Fitting a minibinder to a LytTR domain

How does a small helical protein grip a surface where positive charges sit among greasy and aromatic groups? Arginine and lysine invite acidic partners, but water competes for those pairings, while methionine and aromatic rings offer nonpolar surfaces to cover. This site, made largely of loops, mixes them all. It belongs to a LytTR family DNA-binding domain-containing protein from an unclassified Paenibacillus.

Target sequence: MDHIVVTNDIHATGGLILVKVDEILYFKSRMEKMHIKIVTSTADFDAMGSIKYWIDMMNNSGHRFKLIDRGTVVNVSKIAGINEREKTLMFAGRNTGNECTIAFHRYRQVRDELLELNNRICVI

Starting binder, 90 residues: NEKYAKKDVKDLKERFKDLIKYAKKHPEYVDKKIKKNLKKLKKLIAKVVKLFKKGKGGTEEFYKLVDEAWETIYDIEYDFDINVIKLAQQ

Modelled complex:
Amino acid sequence: MDHIVVTNDIHATGGLILVKVDEILYFKSRMEKMHIKIVTSTADFDAMGSIKYWIDMMNNSGHRFKLIDRGTVVNVSKIAGINEREKTLMFAGRNTGNECTIAFHRYRQVRDELLELNNRICVI
Amino acid sequence: NEKYAKKDVKDLKERFKDLIKYAKKHPEYVDKKIKKNLKKLKKLIAKVVKLFKKGKGGTEEFYKLVDEAWETIYDIEYDFDINVIKLAQQ
Repeated sequence: MDHIVVTNDIHATGGLILVKVDEILYFKSRMEKMHIKIVTSTADFDAMGSIKYWIDMMNNSGHRFKLIDRGTVVNVSKIAGINEREKTLMFAGRNTGNECTIAFHRYRQVRDELLELNNRICVI
Repeated sequence: NEKYAKKDVKDLKERFKDLIKYAKKHPEYVDKKIKKNLKKLKKLIAKVVKLFKKGKGGTEEFYKLVDEAWETIYDIEYDFDINVIKLAQQ
């Protein structure tokens, strides 16, 4: 079981927090610092590093994280559905609204890649 | 759609500004490769802006440049991470 070390804010005032990779739904780059926001079903966390470094680290560890839009990377195994009209991803147990929108100009390509990687995704 | 293309241009400009601000604040993390890619990114953004002003926002040509600009951004940010780590290990 892989874990990552995160914190509860960008200044790390809460110290070390361990998060299971299997609990991560997606992460987003932050514009203000070289940080990412890590989103789970229950809470949001912060970690240092660039989005490409985190993608490479996760995928070289045998996980499947995919960039779906600029600055948004999803844990493919956690995707429950794709809303075809809105081009958004849906996760069980958390309403993510439109935070995980697939880039419109690459929608069909990304959708087809996601479906190939996870055949349990429901397109609605 | 021109609305989405306008946002694409704005986002690239903002990210470039933040990268330049970070590079100025931390010159110790800036190496030759980062300098080269910052110059490349500036040129790519200029081309994106030019196509947008010509009414070509949202075209295939426009999005090829936008995608290349974002790949360049990701490369710069990755190289910053590597250089932060290298200096911390000294």

All structures and binding outcomes here come from computation, and none has been measured. The binder meets the target with helices 1 and 3. Every replacement is in the binder, and each mutant is built on and compared with the running best, initially the starting design.

Problem: What do Asp75Gln and Tyr78Trp do in helix 3?

Solution: Computed binding goes down, so the starting design stays. Trp78 rests against target Lys52 and Tyr53 as tyrosine did, but neutral Gln75 gives up the salt bridge to that lysine. The lost charge pair may matter, though the bulkier ring could also contribute.

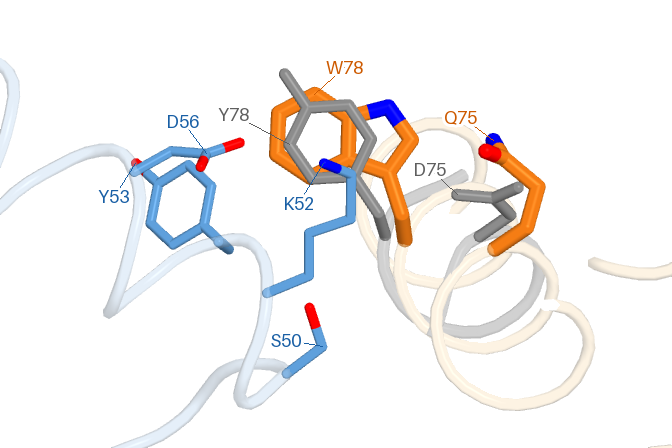
Asp75Gln and Tyr78Trp near target Lys52 and Tyr53, with old side chains gray, new ones orange and target residues blue. The close-ups each come from a single predicted structure, whose polar contacts are dashed; some don't hold up in repeat predictions, and the text doesn't count them.

Problem: How does Tyr4Ile, near the start of helix 1, fare?

Solution: It is predicted to be harmless but no help, and is not kept. Isoleucine takes over the contact with target Phe104, suggesting that a branched hydrocarbon can supply this packing.

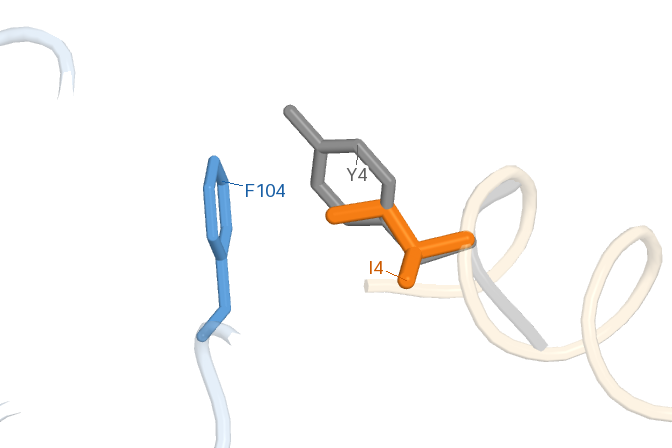
Tyr4Ile beside target Phe104.

Problem: What happens with Asp8Glu in helix 1 and Tyr78Asn in helix 3?

Solution: Computed binding holds level, and neither is adopted. Glu8 preserves the salt bridge to target Arg70. The smaller Asn78 touches target Lys52 but no longer Tyr53, which binder Asp81 now contacts. Binder Asp75 loses its salt bridge too, so that pairing appears dispensable here.

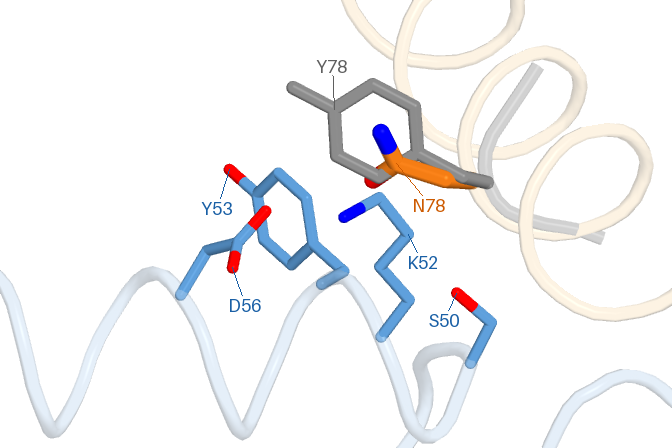
Tyr78Asn near target Lys52 and Tyr53.

Problem: What is the effect of Tyr4Phe with Glu77Arg?

Solution: The predicted effect is strongly negative, and both are dropped. Originally, Tyr4 lies against target Phe104 and Glu77 against target Met34. The mutant cannot be placed reliably, so its contacts offer no explanation. Reversing a charge beside a positive surface is one plausible cause.

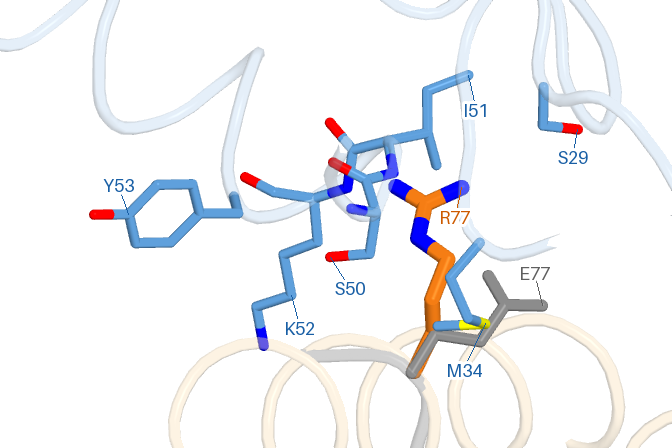
Glu77Arg laid onto the earlier design's pose, near target Met34 and Lys52.

Problem: And Tyr4Phe combined with Tyr78His?

Solution: This mutant is expected to be a weaker binder and is set aside. His78 keeps tyrosine's contacts with target Lys52 and Tyr53, whereas Phe4, lacking the hydroxyl, no longer sits steadily on target Phe104. That loss may contribute, but the replacements cannot be separated.

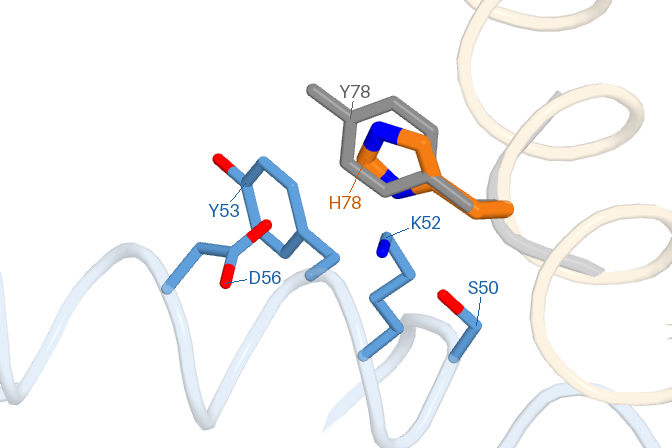
Tyr78His near target Lys52 and Tyr53.

Problem: What follows from Lys7Gln and Asp8Ala, neighbors in helix 1?

Solution: Computed binding goes up, making this the running best. Lys7 held a positive charge near target Arg70, which neutral Gln7 only grazes. Ala8 surrenders its salt bridge to that arginine, but binder Tyr4 gains hydrogen bonds to target His105 and the Phe104 backbone, and binder Arg15 to target Ser29. Relieved repulsion may outweigh the lost pairing.

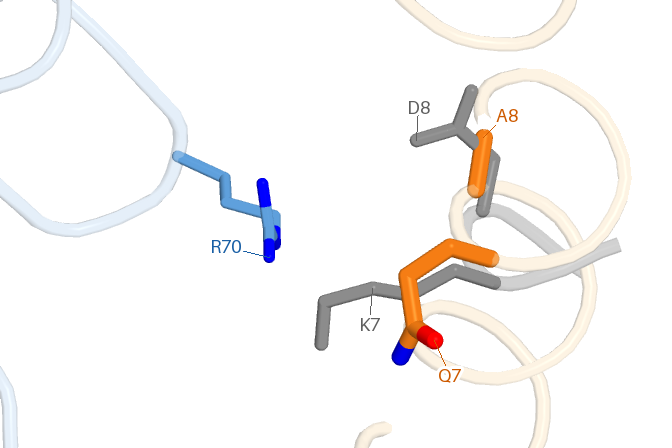
Lys7Gln and Asp8Ala beside target Arg70.

Problem: How does helix 1 take Asp11Pro and Arg15Leu?

Solution: The pair is predicted to be very harmful and is discarded. Pro11 still touches target Arg70 but has no charge for the salt bridge. Leu15 keeps contact with target Met31 but cannot hydrogen bond to Ser29. Proline lacks a backbone amide hydrogen and may distort the helix, which would fit binder Tyr4 losing its hydrogen bonds.

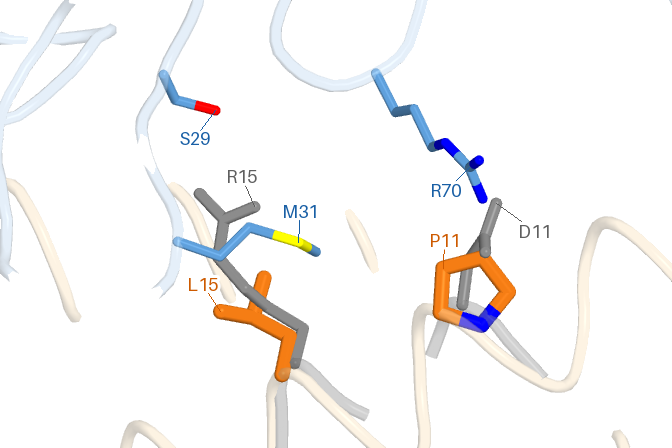
Asp11Pro and Arg15Leu with target Ser29, Met31 and Arg70.

Problem: What about Gln7Trp in helix 1 and Asp67Thr in helix 3?

Solution: Computed binding falls sharply, so neither stays. Gln7 was at the fringe of target Arg70, and Asp67 hydrogen bonded to target His105. No trustworthy arrangement emerges for the mutant, leaving crowding by tryptophan and loss of the acid as guesses.

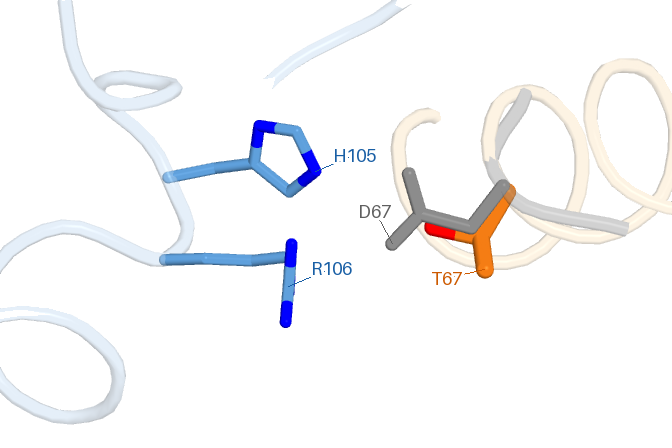
Asp67Thr near target His105 and Arg106.

Problem: What comes of Tyr4Trp with Asp11Leu?

Solution: The predicted effect is negative, and the running best stands. Trp4 still meets target Phe104 but loses tyrosine's hydrogen bonds to that backbone and to His105. Leu11 touches target Arg70 without a salt bridge. Packing alone seems a poor substitute for these polar contacts.

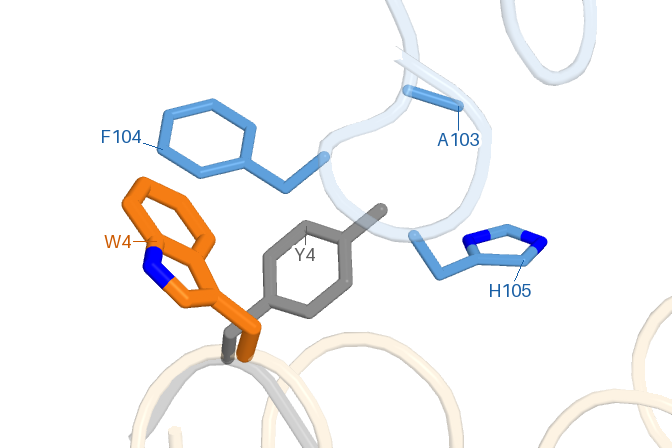
Tyr4Trp near target Phe104 and His105.

Problem: What do Tyr63Trp and Asp81Thr do at opposite ends of helix 3?

Solution: The mutant is expected to be a stronger binder, and both carry forward. Trp63 covers target His105, as tyrosine did. Thr81 keeps aspartate's hydrogen bonds to target Ser50 and now packs against Tyr53, while binder Ile82 and Val84 reach target Tyr53 and Met48, respectively. Added nonpolar contact may offset the hydrogen bonds that binder Tyr4 and Tyr74 lose.

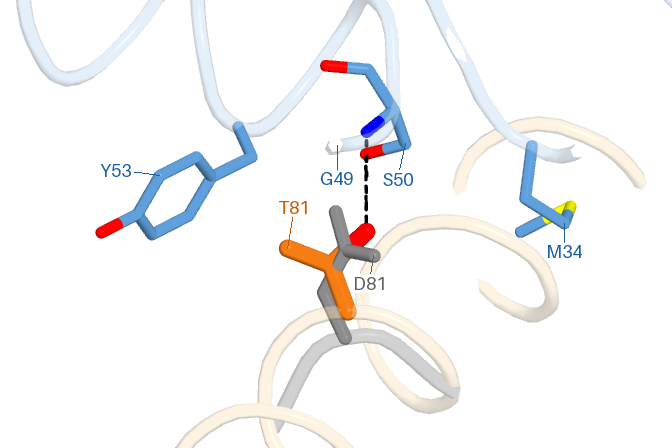
Asp81Thr among target Gly49, Ser50 and Tyr53.

Problem: What does Arg15Asn do by itself?

Solution: Computed binding is about unchanged, so Arg15 remains. The shorter asparagine trades a hydrogen bond to target Ser29 and packing on Met31 for a hydrogen bond to Lys33. At this stage, another polar group apparently serves equally well.

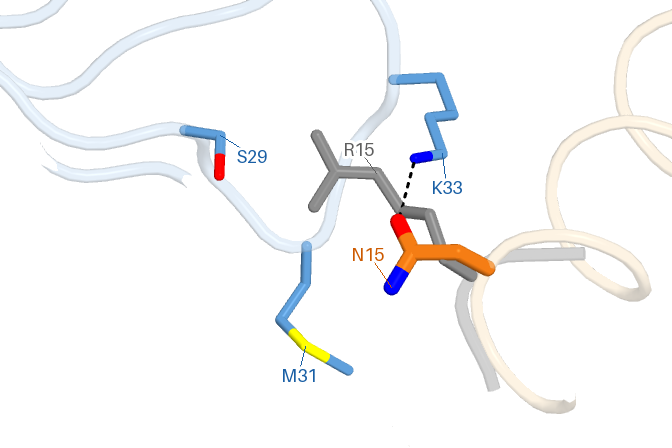
Arg15Asn near target Ser29, Met31 and Lys33.

Problem: How do Glu77Ile and Tyr78Ala fare in helix 3?

Solution: A much weaker binder is expected, and the pair is rejected. The old side chains lay against target Met34, Lys52 and Tyr53. Removing an acid and a ring together may cost too much, but the mutant's placement is too uncertain to tell.

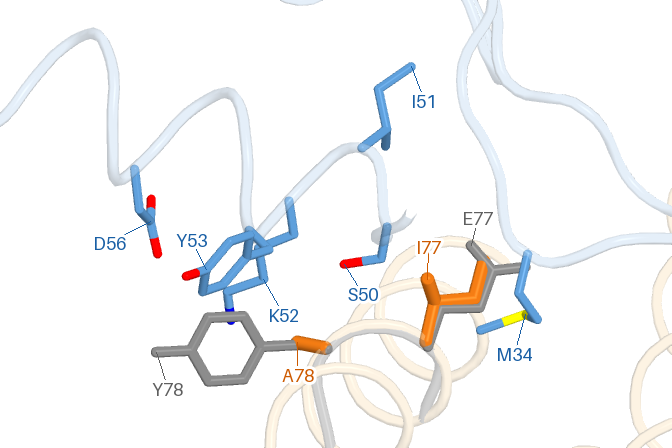
Glu77Ile and Tyr78Ala laid onto the earlier design's pose, near target Met34, Lys52 and Tyr53.

Problem: What happens with Asp18Phe in helix 1?

Solution: It is predicted to be helpful and joins the running best. Aspartate only brushed target Met31 and Glu32, whereas phenylalanine packs along Glu32, Lys33 and Met34. The ring probably suits their nonpolar portions, and it removes an acid near another acid. Binder Arg15 now hydrogen bonds to the target backbone at Arg30 and Met31, and binder Tyr74 regains its bond to the target Gly71 backbone.

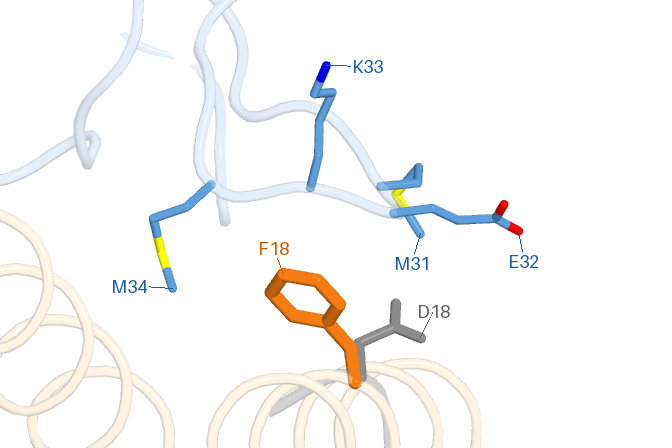
Asp18Phe beside target Glu32, Lys33 and Met34.

Problem: What is the result of Ala8Tyr with Val84Ala?

Solution: The predicted effect is positive, and both are kept. Alanine scarcely reached target Arg70, but Tyr8 packs against Arg70 and His105 and hydrogen bonds to Asp69 and Arg70. Ala84 gives up valine's contact with target Met48. Tyrosine's ring and hydroxyl are the likelier source of the gain, though it is not tested alone.

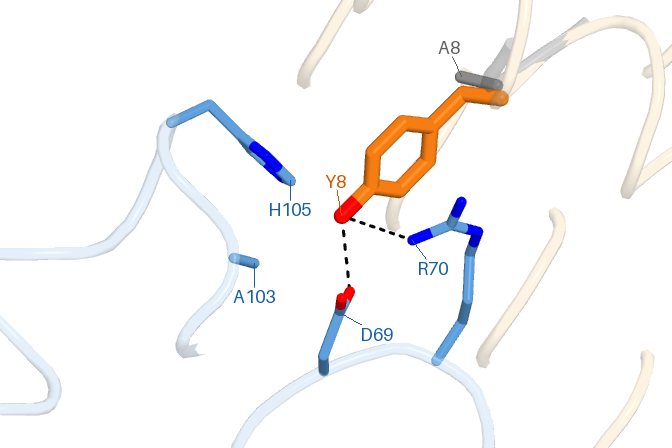
Ala8Tyr among target Asp69, Arg70 and His105.

Problem: What about Arg15His in helix 1 and Ile82Leu in helix 3?

Solution: Computed binding goes down, and neither is retained. His15 touches target Met31 but lacks arginine's hydrogen bonds to the loop backbone, perhaps for want of reach. Leu82 slips off target Tyr53, so either loss could matter.

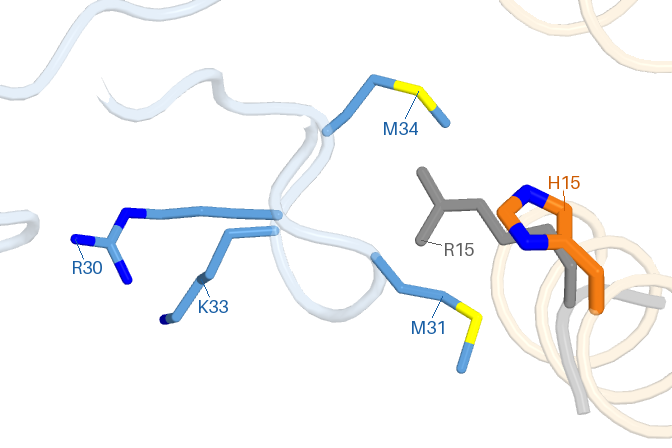
Arg15His near target Arg30 and Met31.

Problem: How do Arg15Ile and Leu19Trp behave in helix 1?

Solution: They are predicted to be very harmful together and are left behind. Ile15 cannot make arginine's hydrogen bonds and only skims target Lys33. Trp19 packs on target Lys33 and Met34, where leucine hardly reached, but binder Phe18 loses Met34, suggesting the rings compete for space. Binder Tyr8 also loses its hydrogen bond to target Arg70.

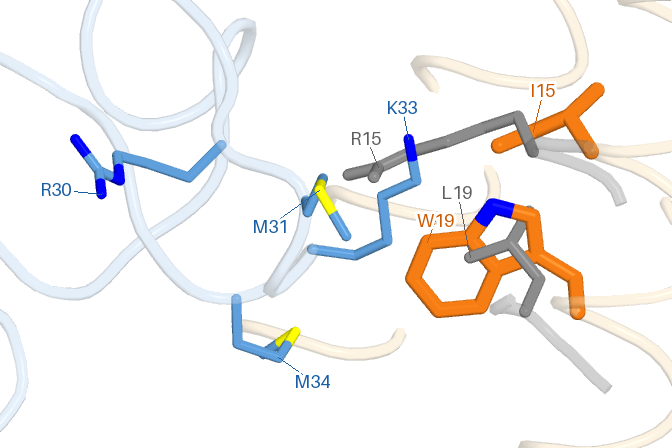
Arg15Ile and Leu19Trp near target Met31, Lys33 and Met34.

Problem: What do Tyr4Lys and Tyr8Asp do?

Solution: The mutant is expected to be a weaker binder, so both tyrosines stay. Lys4 touches target Phe104 without the backbone hydrogen bond. Asp8 restores the original salt bridge to target Arg70 but forfeits tyrosine's packing and its bond to target Asp69. The charge pair apparently cannot repay these losses.

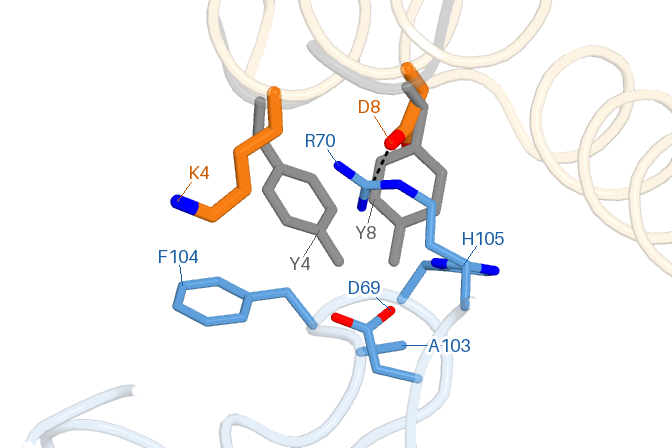
Tyr4Lys and Tyr8Asp near target Asp69, Arg70 and Phe104.

Problem: What follows from Glu77Tyr and Tyr78Phe?

Solution: Computed binding drops steeply, and the running best is unchanged. Phe78 preserves the contacts with target Lys52 and Tyr53. Tyr77 extends beyond target Met34 to Ser50 and Met31, bonding to the Met31 backbone, while binder Arg15 loses its hydrogen bonds to that loop. Tyrosine may be displacing a better partner.

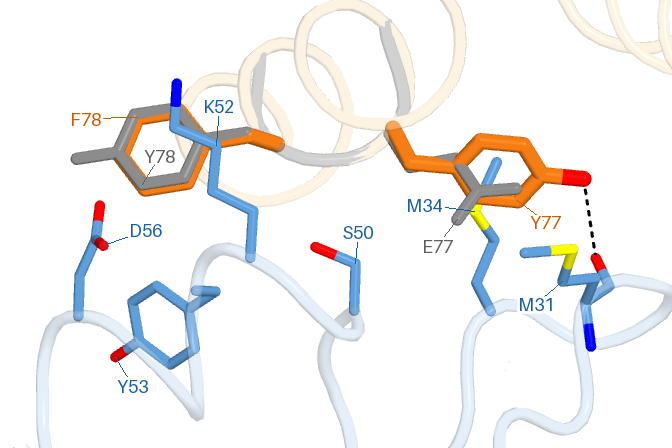
Glu77Tyr and Tyr78Phe near target Met31, Met34, Lys52 and Tyr53.

Problem: What does Tyr78Arg do alone?

Solution: The predicted effect is neutral, and Tyr78 is retained. Arginine maintains the packing on target Lys52 and Tyr53, adds a salt bridge to Asp56 and bonds through its backbone to Ser50. Repulsion from that lysine may cancel the benefit.

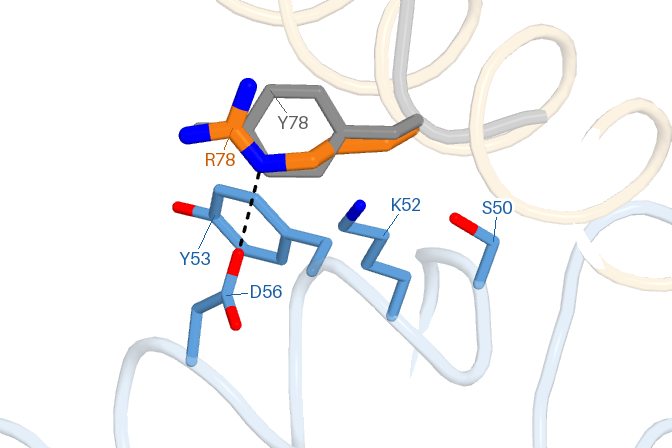
Tyr78Arg near target Lys52, Tyr53 and Asp56.

The overall best carries Lys7Gln, Asp8Tyr (by way of alanine), Asp18Phe, Tyr63Trp, Asp81Thr and Val84Ala. It is expected to be a far stronger binder than the starting design, and its interface is modelled with confidence.

Final sequence: NEKYAKQYVKDLKERFKFLIKYAKKHPEYVDKKIKKNLKKLKKLIAKVVKLFKKGKGGTEEFWKLVDEAWETIYDIEYDFTINAIKLAQQ

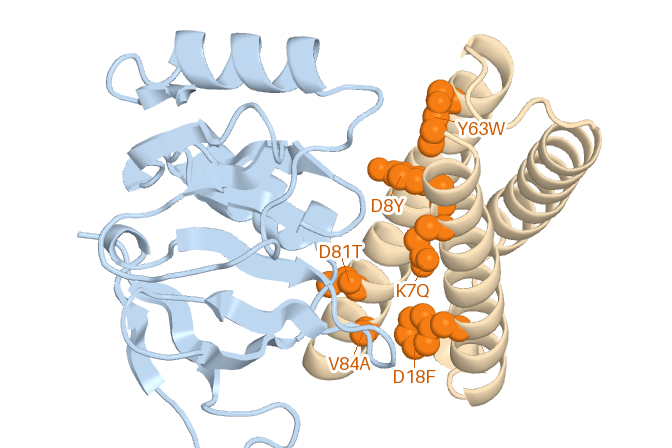
The final complex, with the target pale blue, the binder pale orange and side chains that differ from the start as orange spheres.

So what does this target want? The predictions favor rings supported by well-placed polar groups. Around target Arg70, Phe104 and His105, that means binder Tyr4, Tyr8, Trp63 and Trp70, acids at 11 and 67, and a small or medium neutral residue such as glutamine at 7. Along the target loop from Arg30 to Met34, they favor a hydrogen bond donor at binder position 15 and phenylalanine at 18, with Tyr22, Glu77 and Phe80 also covering target Met34. From target Gly49 to Tyr53, binder Tyr74, Asp75, Thr81 and Ile82 supply packing and polar contacts, while position 78 accepts tyrosine, arginine or asparagine. Trp70, Tyr74, Tyr22 and Phe80 are never varied, so their roles rest on modelled contacts alone.

The predictions argue against proline within helix 1, nonpolar residues at 11 or 15, added bulk at 7 or 19, and replacing Glu77, although each warning comes from paired replacements. They also suggest that an extra salt bridge is no guarantee of a gain.